# Designing a nanobody against Immunity protein 7

A tryptophan on a strand near the C-terminus marks this site on Immunity protein 7, the target. The site also offers charged side chains and loops rich in glycine.

Target sequence: MLAELLTEIERQDEGDGREPLVSLELFFEDNDDHGSIGGNLSEHPGVPAFYATLRRVRDRADVTDVLVGISVVPGGGEWPFSDRVQVVTSAPAGDVHAWVAELVPDSVAQKARAVTVWWG

Starting nanobody (VHH) sequence: QLQLVESGGGLVQAGGSLRLSCTASGSTSNMGWFRQGPGKEREFVAYITRNGIYTYYADSVKGRFTISRDNAKNTLYLQMNSLKSEDTAVYYCAAFVDGVDIDYVWGKGTRVTVSS

A model of the two together, with the target as the first chain:
């Protein structure tokens, strides 16, 4: 739900400029805006495909969570934009890349204790 | 280091038009325009994906402003029509860069003043 998503983004805003990180459910439920994630892709796999694939990744025993980074909040009832997802895992970036390959990410890289999957 | 340089700002009468440009020193991903009016917080204006297929606008500018890009020139544009006094602001170009730790790279801004 857009209203719940915006409320959570605002709750995380502590004035320090950190990118909000939200659950898959908050970002994807009722979201039919292909530009909100993977919008740079010439053959967009569809928002439902992002949701389904990322849930499968989260269901893995070696994955603690999968979170959606919020890059832009346009306001005016528009869906927030995300260019990256954080996979909280001890698995190496190469494994994560294979798990999300059908989403055609532009970059997959390990940072600290997470693997970041990026479209842009 | 990626650098963004805005141009095209100036003084214009209400109802007039301006075209802003933003030239990037290298390849960019998704890009946007933001603005900060006197005594206000920076606010979103418009957004365009790397491939140019998806564009989004703040409600306050829909139908009046058009975002576009020319990737061969590494340049982002904002066509502003039917300008109002409330459009007076410093306009900032922003770009996402490839990588996991960087959010936005910002330009220095270009000032737009709309007089009545």

Every structure and every shift in binding described here comes from computation, not experiment. Numbering is sequential along each chain rather than by an antibody scheme.

Initially, binder Ser29 and Asp98 rest against that tryptophan, Trp118. Binder Thr49, Asn51, Tyr54 and Tyr56 line the target's Asp33–Leu41 stretch, while binder Phe44 and Tyr47 cover target Val72. Each variant is built on the best design so far, the baseline, and compared with it.

## Histidine in place of Ser29, serine in place of Arg50, proline in place of Ile102

This variant scores level with the baseline and is not kept. Binder His29 still touches target Trp118 and Gly120 but lacks serine's hydrogen bond to the Gly120 backbone. Binder Ser50 gains one there, possibly compensating.

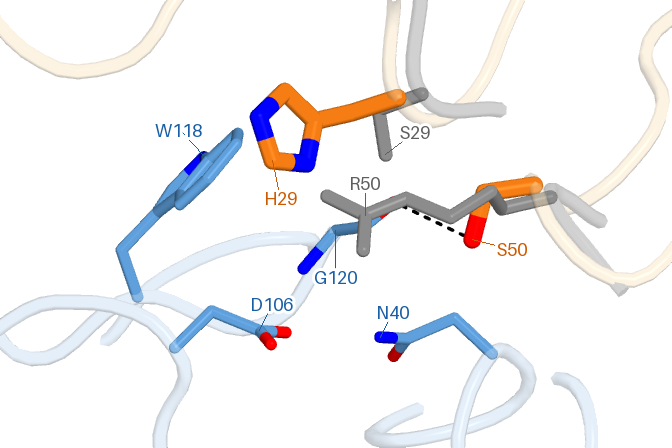
Histidine in place of Ser29 and serine in place of Arg50 near target Trp118 and Gly120, with old side chains gray, new ones orange and the target blue. The close-ups each come from a single predicted structure, whose polar contacts are dashed; only those that persist from model to model count as bonds in the text.

## Asparagine in place of Thr49, threonine in place of Tyr56, tyrosine in place of Asp103

These substitutions are predicted to destabilize the complex, and no reliable pose emerges. Binder Tyr56 reaches target Asp33, Gly35 and Phe81 in the baseline. Threonine is probably too short to do so, although its effect is not isolated.

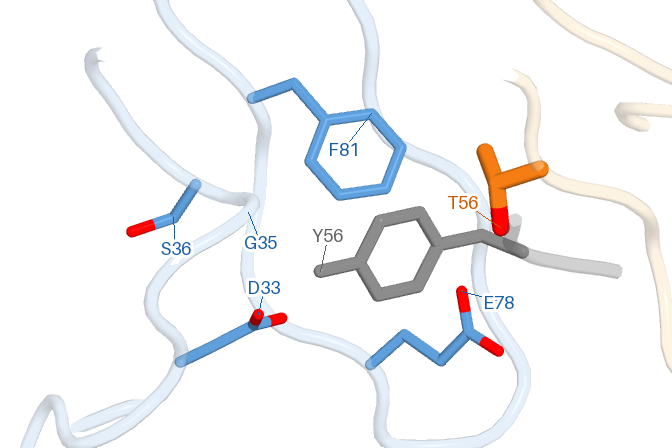
Threonine in place of Tyr56, with target Asp33, Gly35 and Phe81.

## Isoleucine in place of Thr49

The variant scores below the baseline. Binder Thr49 lies against target Gly39, where a larger side chain without a hydroxyl may fit poorly in this design, but the new pose is too uncertain to tell.

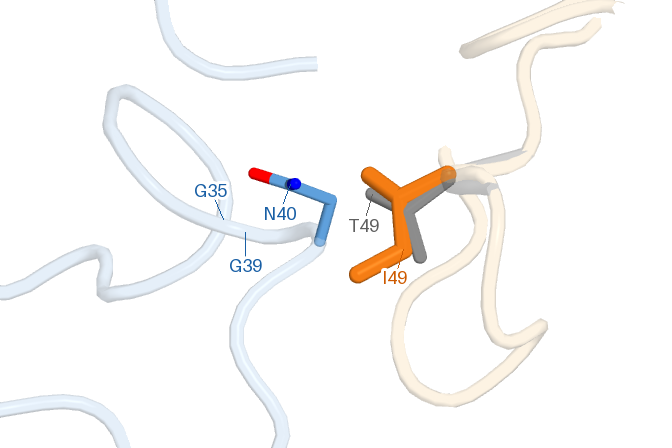
Isoleucine in place of Thr49, overlaid on the earlier pose near target Gly39 and Asn40.

## Glutamine in place of both Thr49 and Asn51, glutamate in place of Ile102

Together these score below the baseline, and the nanobody cannot be placed confidently. Binder Asn51 normally hydrogen-bonds to the backbone of target Gly39 and Leu41. Lengthening its side chain is one possible cause.

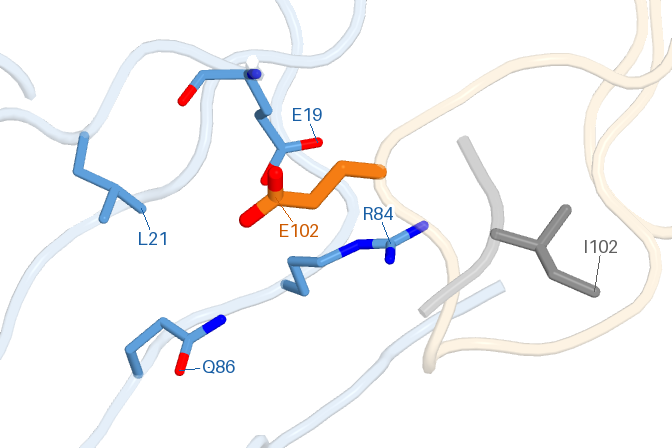
Glutamate in place of Ile102, overlaid on the earlier pose near target Glu19 and Arg84.

## Methionine in place of Ser29, serine in place of Tyr54, tyrosine in place of Phe96

Predicted stability is essentially unchanged, so the baseline stays. In a shifted pose, binder Tyr96 hydrogen-bonds to target Arg84 and binder Ser54 to the target's Gly39 backbone. Binder positions 29 and 51 lose their bonds to the target backbone, so gains and losses may cancel.

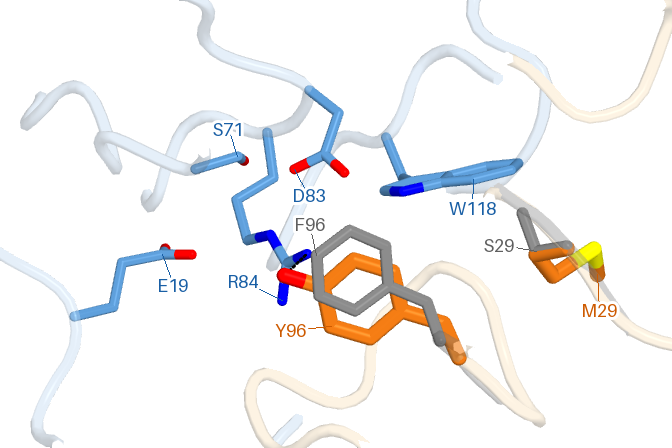
Tyrosine in place of Phe96 and methionine in place of Ser29 near target Arg84 and Trp118, with the old binder overlaid on the new pose.

## Proline in place of Gly99

This variant scores far above the baseline and replaces it. Where glycine only grazes target Trp118, proline packs against both Trp118 and Arg84. Nearby, binder Asp103 gains a salt bridge to target Arg84, and binder Asp98 a hydrogen bond to target Ser107. Proline adds nonpolar surface and restricts the backbone, which may settle this loop against the target's strands.

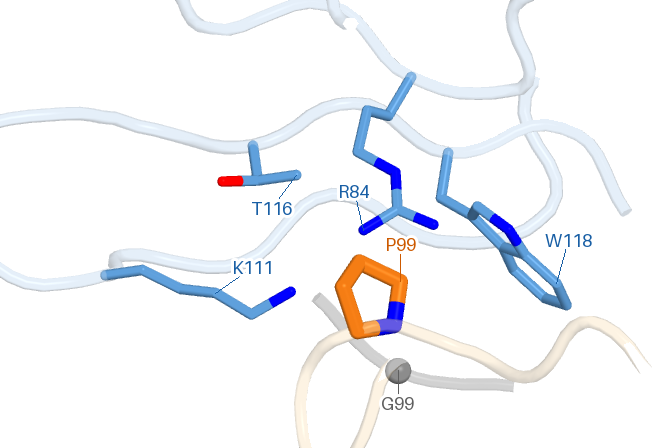
Proline in place of Gly99, with target Arg84 and Trp118.

## Alanine in place of Met31, serine in place of Arg50, proline in place of Phe96

The combination is predicted to destabilize the complex. Losing binder Arg50 removes a salt bridge to target Asp106 and a hydrogen bond to the Gly120 backbone. Binder Pro96 gives up packing against target Ser71 and Val72, while binder position 31 has no lasting contact either way. Any of the three could contribute.

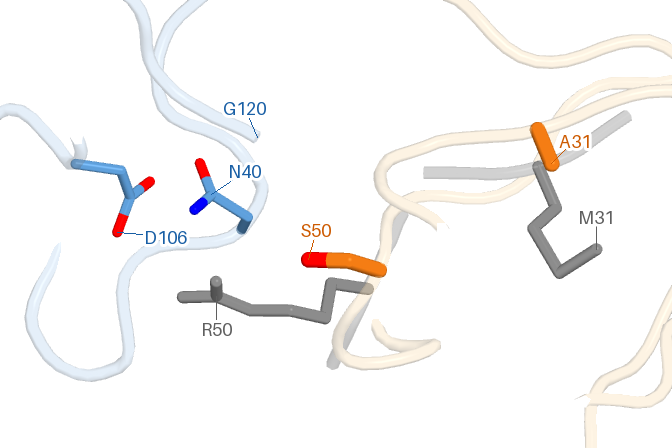
Serine in place of Arg50 and alanine in place of Met31, with target Asn40, Asp106 and Gly120.

## Phenylalanine in place of Tyr56

Removing this hydroxyl is predicted to stabilize the complex, and Phe56 joins Pro99 in the baseline. The residue trades hydrogen bonds to target Asp33, Gly35 and Ser36 for a seat among target Val72, Pro74 and Phe81. That hydrophobic patch plausibly suits a wholly nonpolar ring. Binder Asn30 and Arg50 also gain hydrogen bonds to target Asn40.

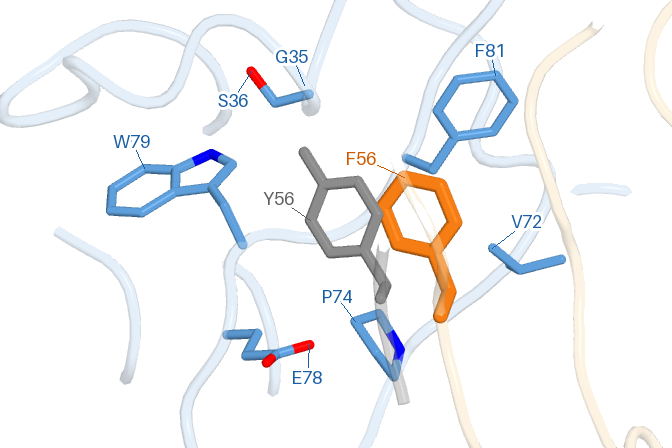
Phenylalanine in place of Tyr56, with target Val72, Pro74 and Phe81.

## Phenylalanine in place of both Asn30 and Val100, glutamine in place of Arg50

The result scores far below the baseline, with no dependable pose. Binder Asn30 and Arg50 both hydrogen-bond to target Asn40, so replacing them may disrupt a polar network. Enlarging binder Val100 beside target Lys111 could also matter.

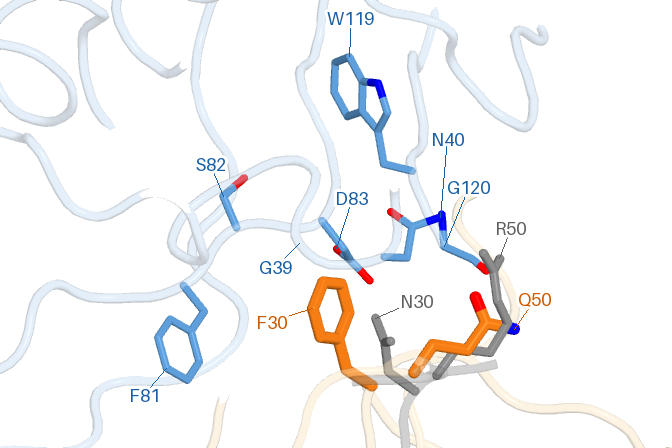
Phenylalanine in place of Asn30 and glutamine in place of Arg50, with target Asn40 and Gly120.

## Isoleucine in place of Thr49, on the current baseline

This time the substitution scores about even and is not kept. Isoleucine retains threonine's contact with target Phe81 and adds Gly39 and Asn40. The binder now carries Pro99 and Phe56, which apparently make a previously harmful change tolerable.

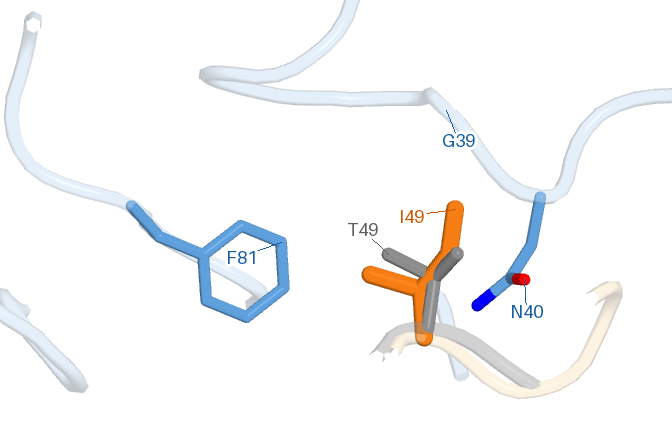
Isoleucine in place of Thr49, with target Gly39, Asn40 and Phe81.

## Leucine in place of Asn51, threonine in place of Tyr54, methionine in place of Phe96

This set is predicted to destabilize the complex severely. Binder Leu51 lacks the amide that bonds to the target's Gly39 backbone, although binder Thr54 gains a bond there. Thr54 no longer reaches target His34, and binder Met96 loses target Arg84. Both lost rings and the lost amide are plausible causes.

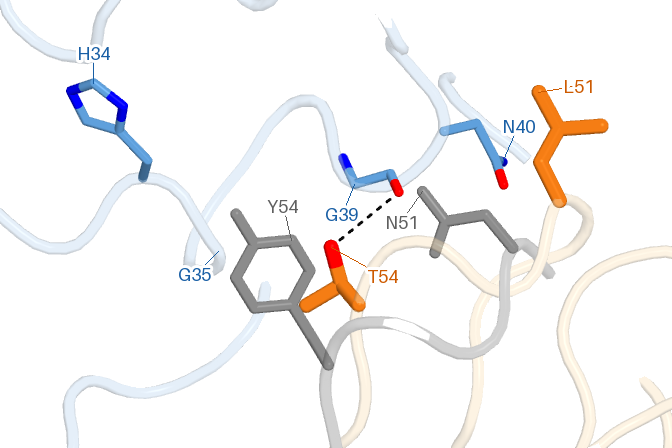
Threonine in place of Tyr54 and leucine in place of Asn51, with target His34, Gly35, Gly39 and Asn40.

## Isoleucine in place of Thr49, proline in place of Phe96, glutamate in place of Ile102

The variant scores above the baseline, and all three substitutions carry forward. Binder Ile49 again spans target Gly39, Asn40 and Phe81, while binder Pro96 keeps target Trp118 but loses Arg84. Binder Glu102 hydrogen-bonds to the backbone of target Glu19, despite bringing two negative charges close. Since isoleucine alone is neutral, the gain presumably needs at least one of the other substitutions.

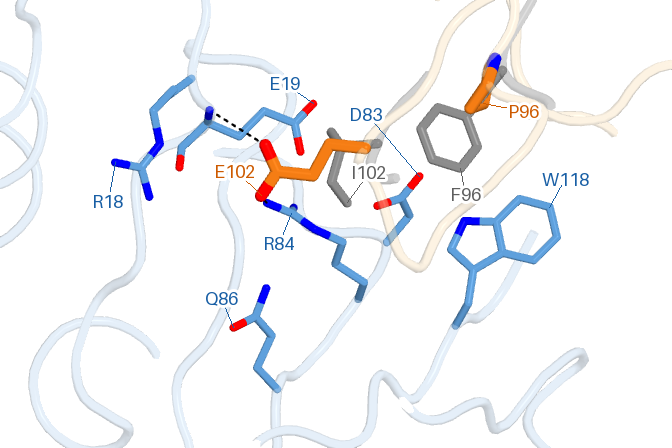
Glutamate in place of Ile102 and proline in place of Phe96, with target Glu19, Arg84 and Trp118.

## Proline in place of Ile49, phenylalanine in place of Asn51, leucine in place of Tyr104

These score far below the baseline and leave the pose unresolved. Binder Tyr104 only brushes the target, so suspicion falls more on binder positions 49 and 51, which hold target Gly39 and Asn40. Proline may distort the backbone, and phenylalanine cannot supply asparagine's side-chain hydrogen bond.

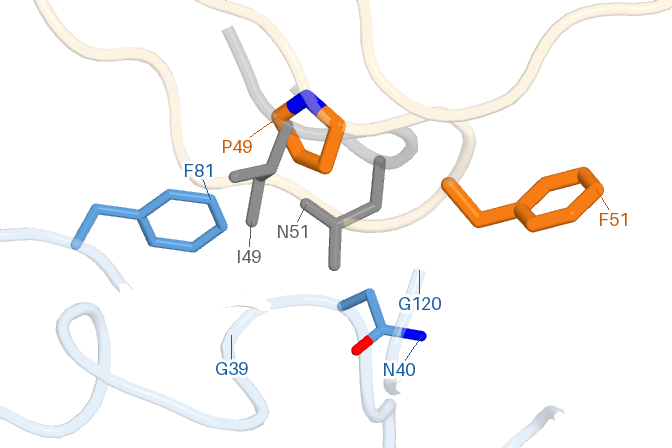
Phenylalanine in place of Asn51 and proline in place of Ile49, with target Gly39, Asn40 and Phe81.

## Isoleucine in place of Ser29

Isoleucine here is predicted to destabilize the complex. Both side chains touch target Trp118 and Gly120, but binder Arg50 loses its hydrogen bond to the Gly120 backbone. The cost may therefore be indirect.

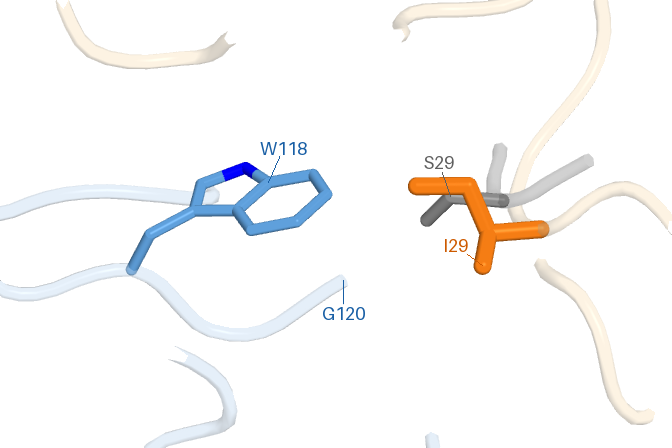
Isoleucine in place of Ser29, with target Trp118 and Gly120.

## Glutamate in place of Pro99

The variant roughly ties with the baseline, so proline stays. By now binder Pro99 has no persistent target contact, whereas glutamate lies against target Ser107 and Trp118 and bonds through its backbone to Arg84. Proline is thus replaceable here, and its earlier benefit may partly reflect removing a flexible glycine.

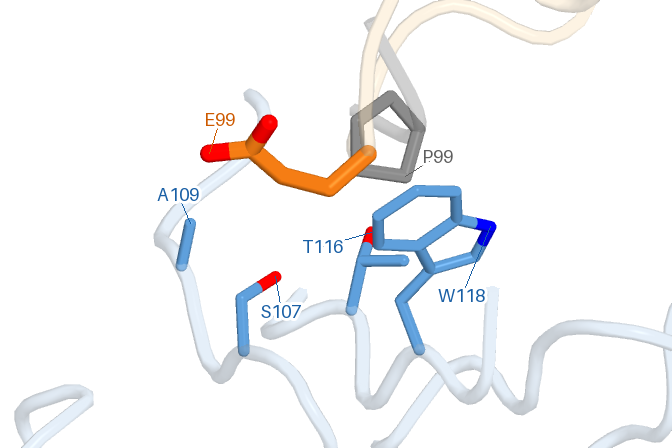
Glutamate in place of Pro99, with target Ser107 and Trp118.

## Tyrosine in place of Asn30

This single substitution scores far below the baseline, with no trustworthy pose. Binder Asn30 hydrogen-bonds to target Asn40, and a bulky ring probably cannot fit the same space. The earlier variant containing Phe30 agrees with that reading.

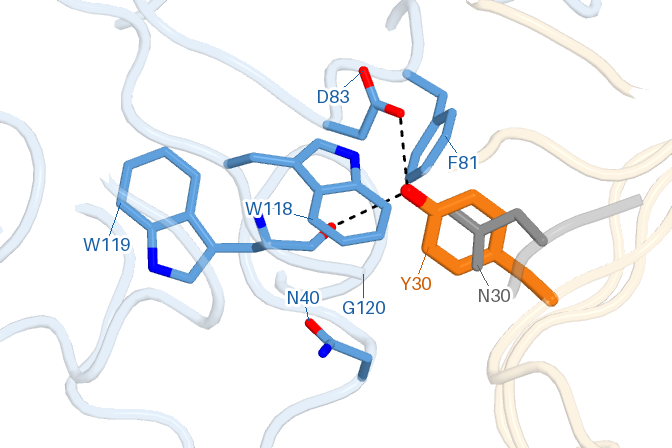
Tyrosine in place of Asn30, with target Asn40, Phe81 and Asp83.

## What this target wants from a binder

The best design carries Ile49, Phe56, Pro96, Pro99 and Glu102. It scores far above the start, with a confidently predicted interface.

Final sequence: QLQLVESGGGLVQAGGSLRLSCTASGSTSNMGWFRQGPGKEREFVAYIIRNGIYTFYADSVKGRFTISRDNAKNTLYLQMNSLKSEDTAVYYCAAPVDPVDEDYVWGKGTRVTVSS

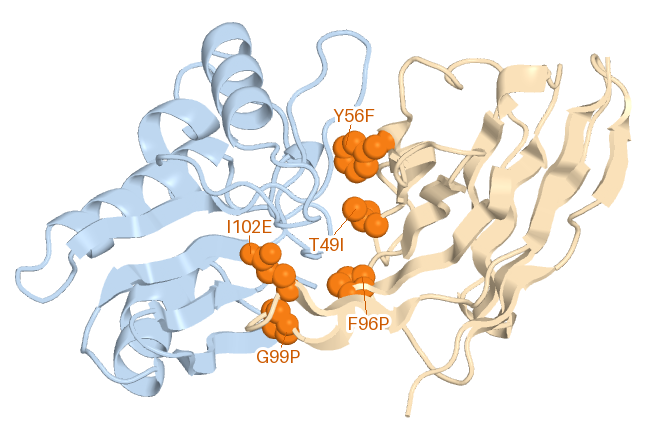
The final complex, with the target pale blue, the binder pale orange and the substituted side chains as orange spheres.

The predictions favor nonpolar cover for target Val72, Pro74 and Phe81, supplied by binder Phe44, Tyr47, Ile49 and Phe56, with phenylalanine preferred to tyrosine at 56. Around target Gly39, Asn40 and Gly120, they favor retaining the binder's hydrogen-bonding Asn30, Arg50 and Asn51, with Tyr54 against target His34 and Gly35.

Near target Trp118, serine scores above isoleucine at binder position 29, and proline far above glycine at 99, where glutamate later serves about equally well. Binder Pro96 also touches Trp118, while binder Asp101 pairs with target Lys111 and binder Glu102 meets the target's Glu19 backbone.

The predictions argue against aromatic residues at binder position 30. Replacing binder Asn51 also looks risky, although that evidence comes only from combined substitutions.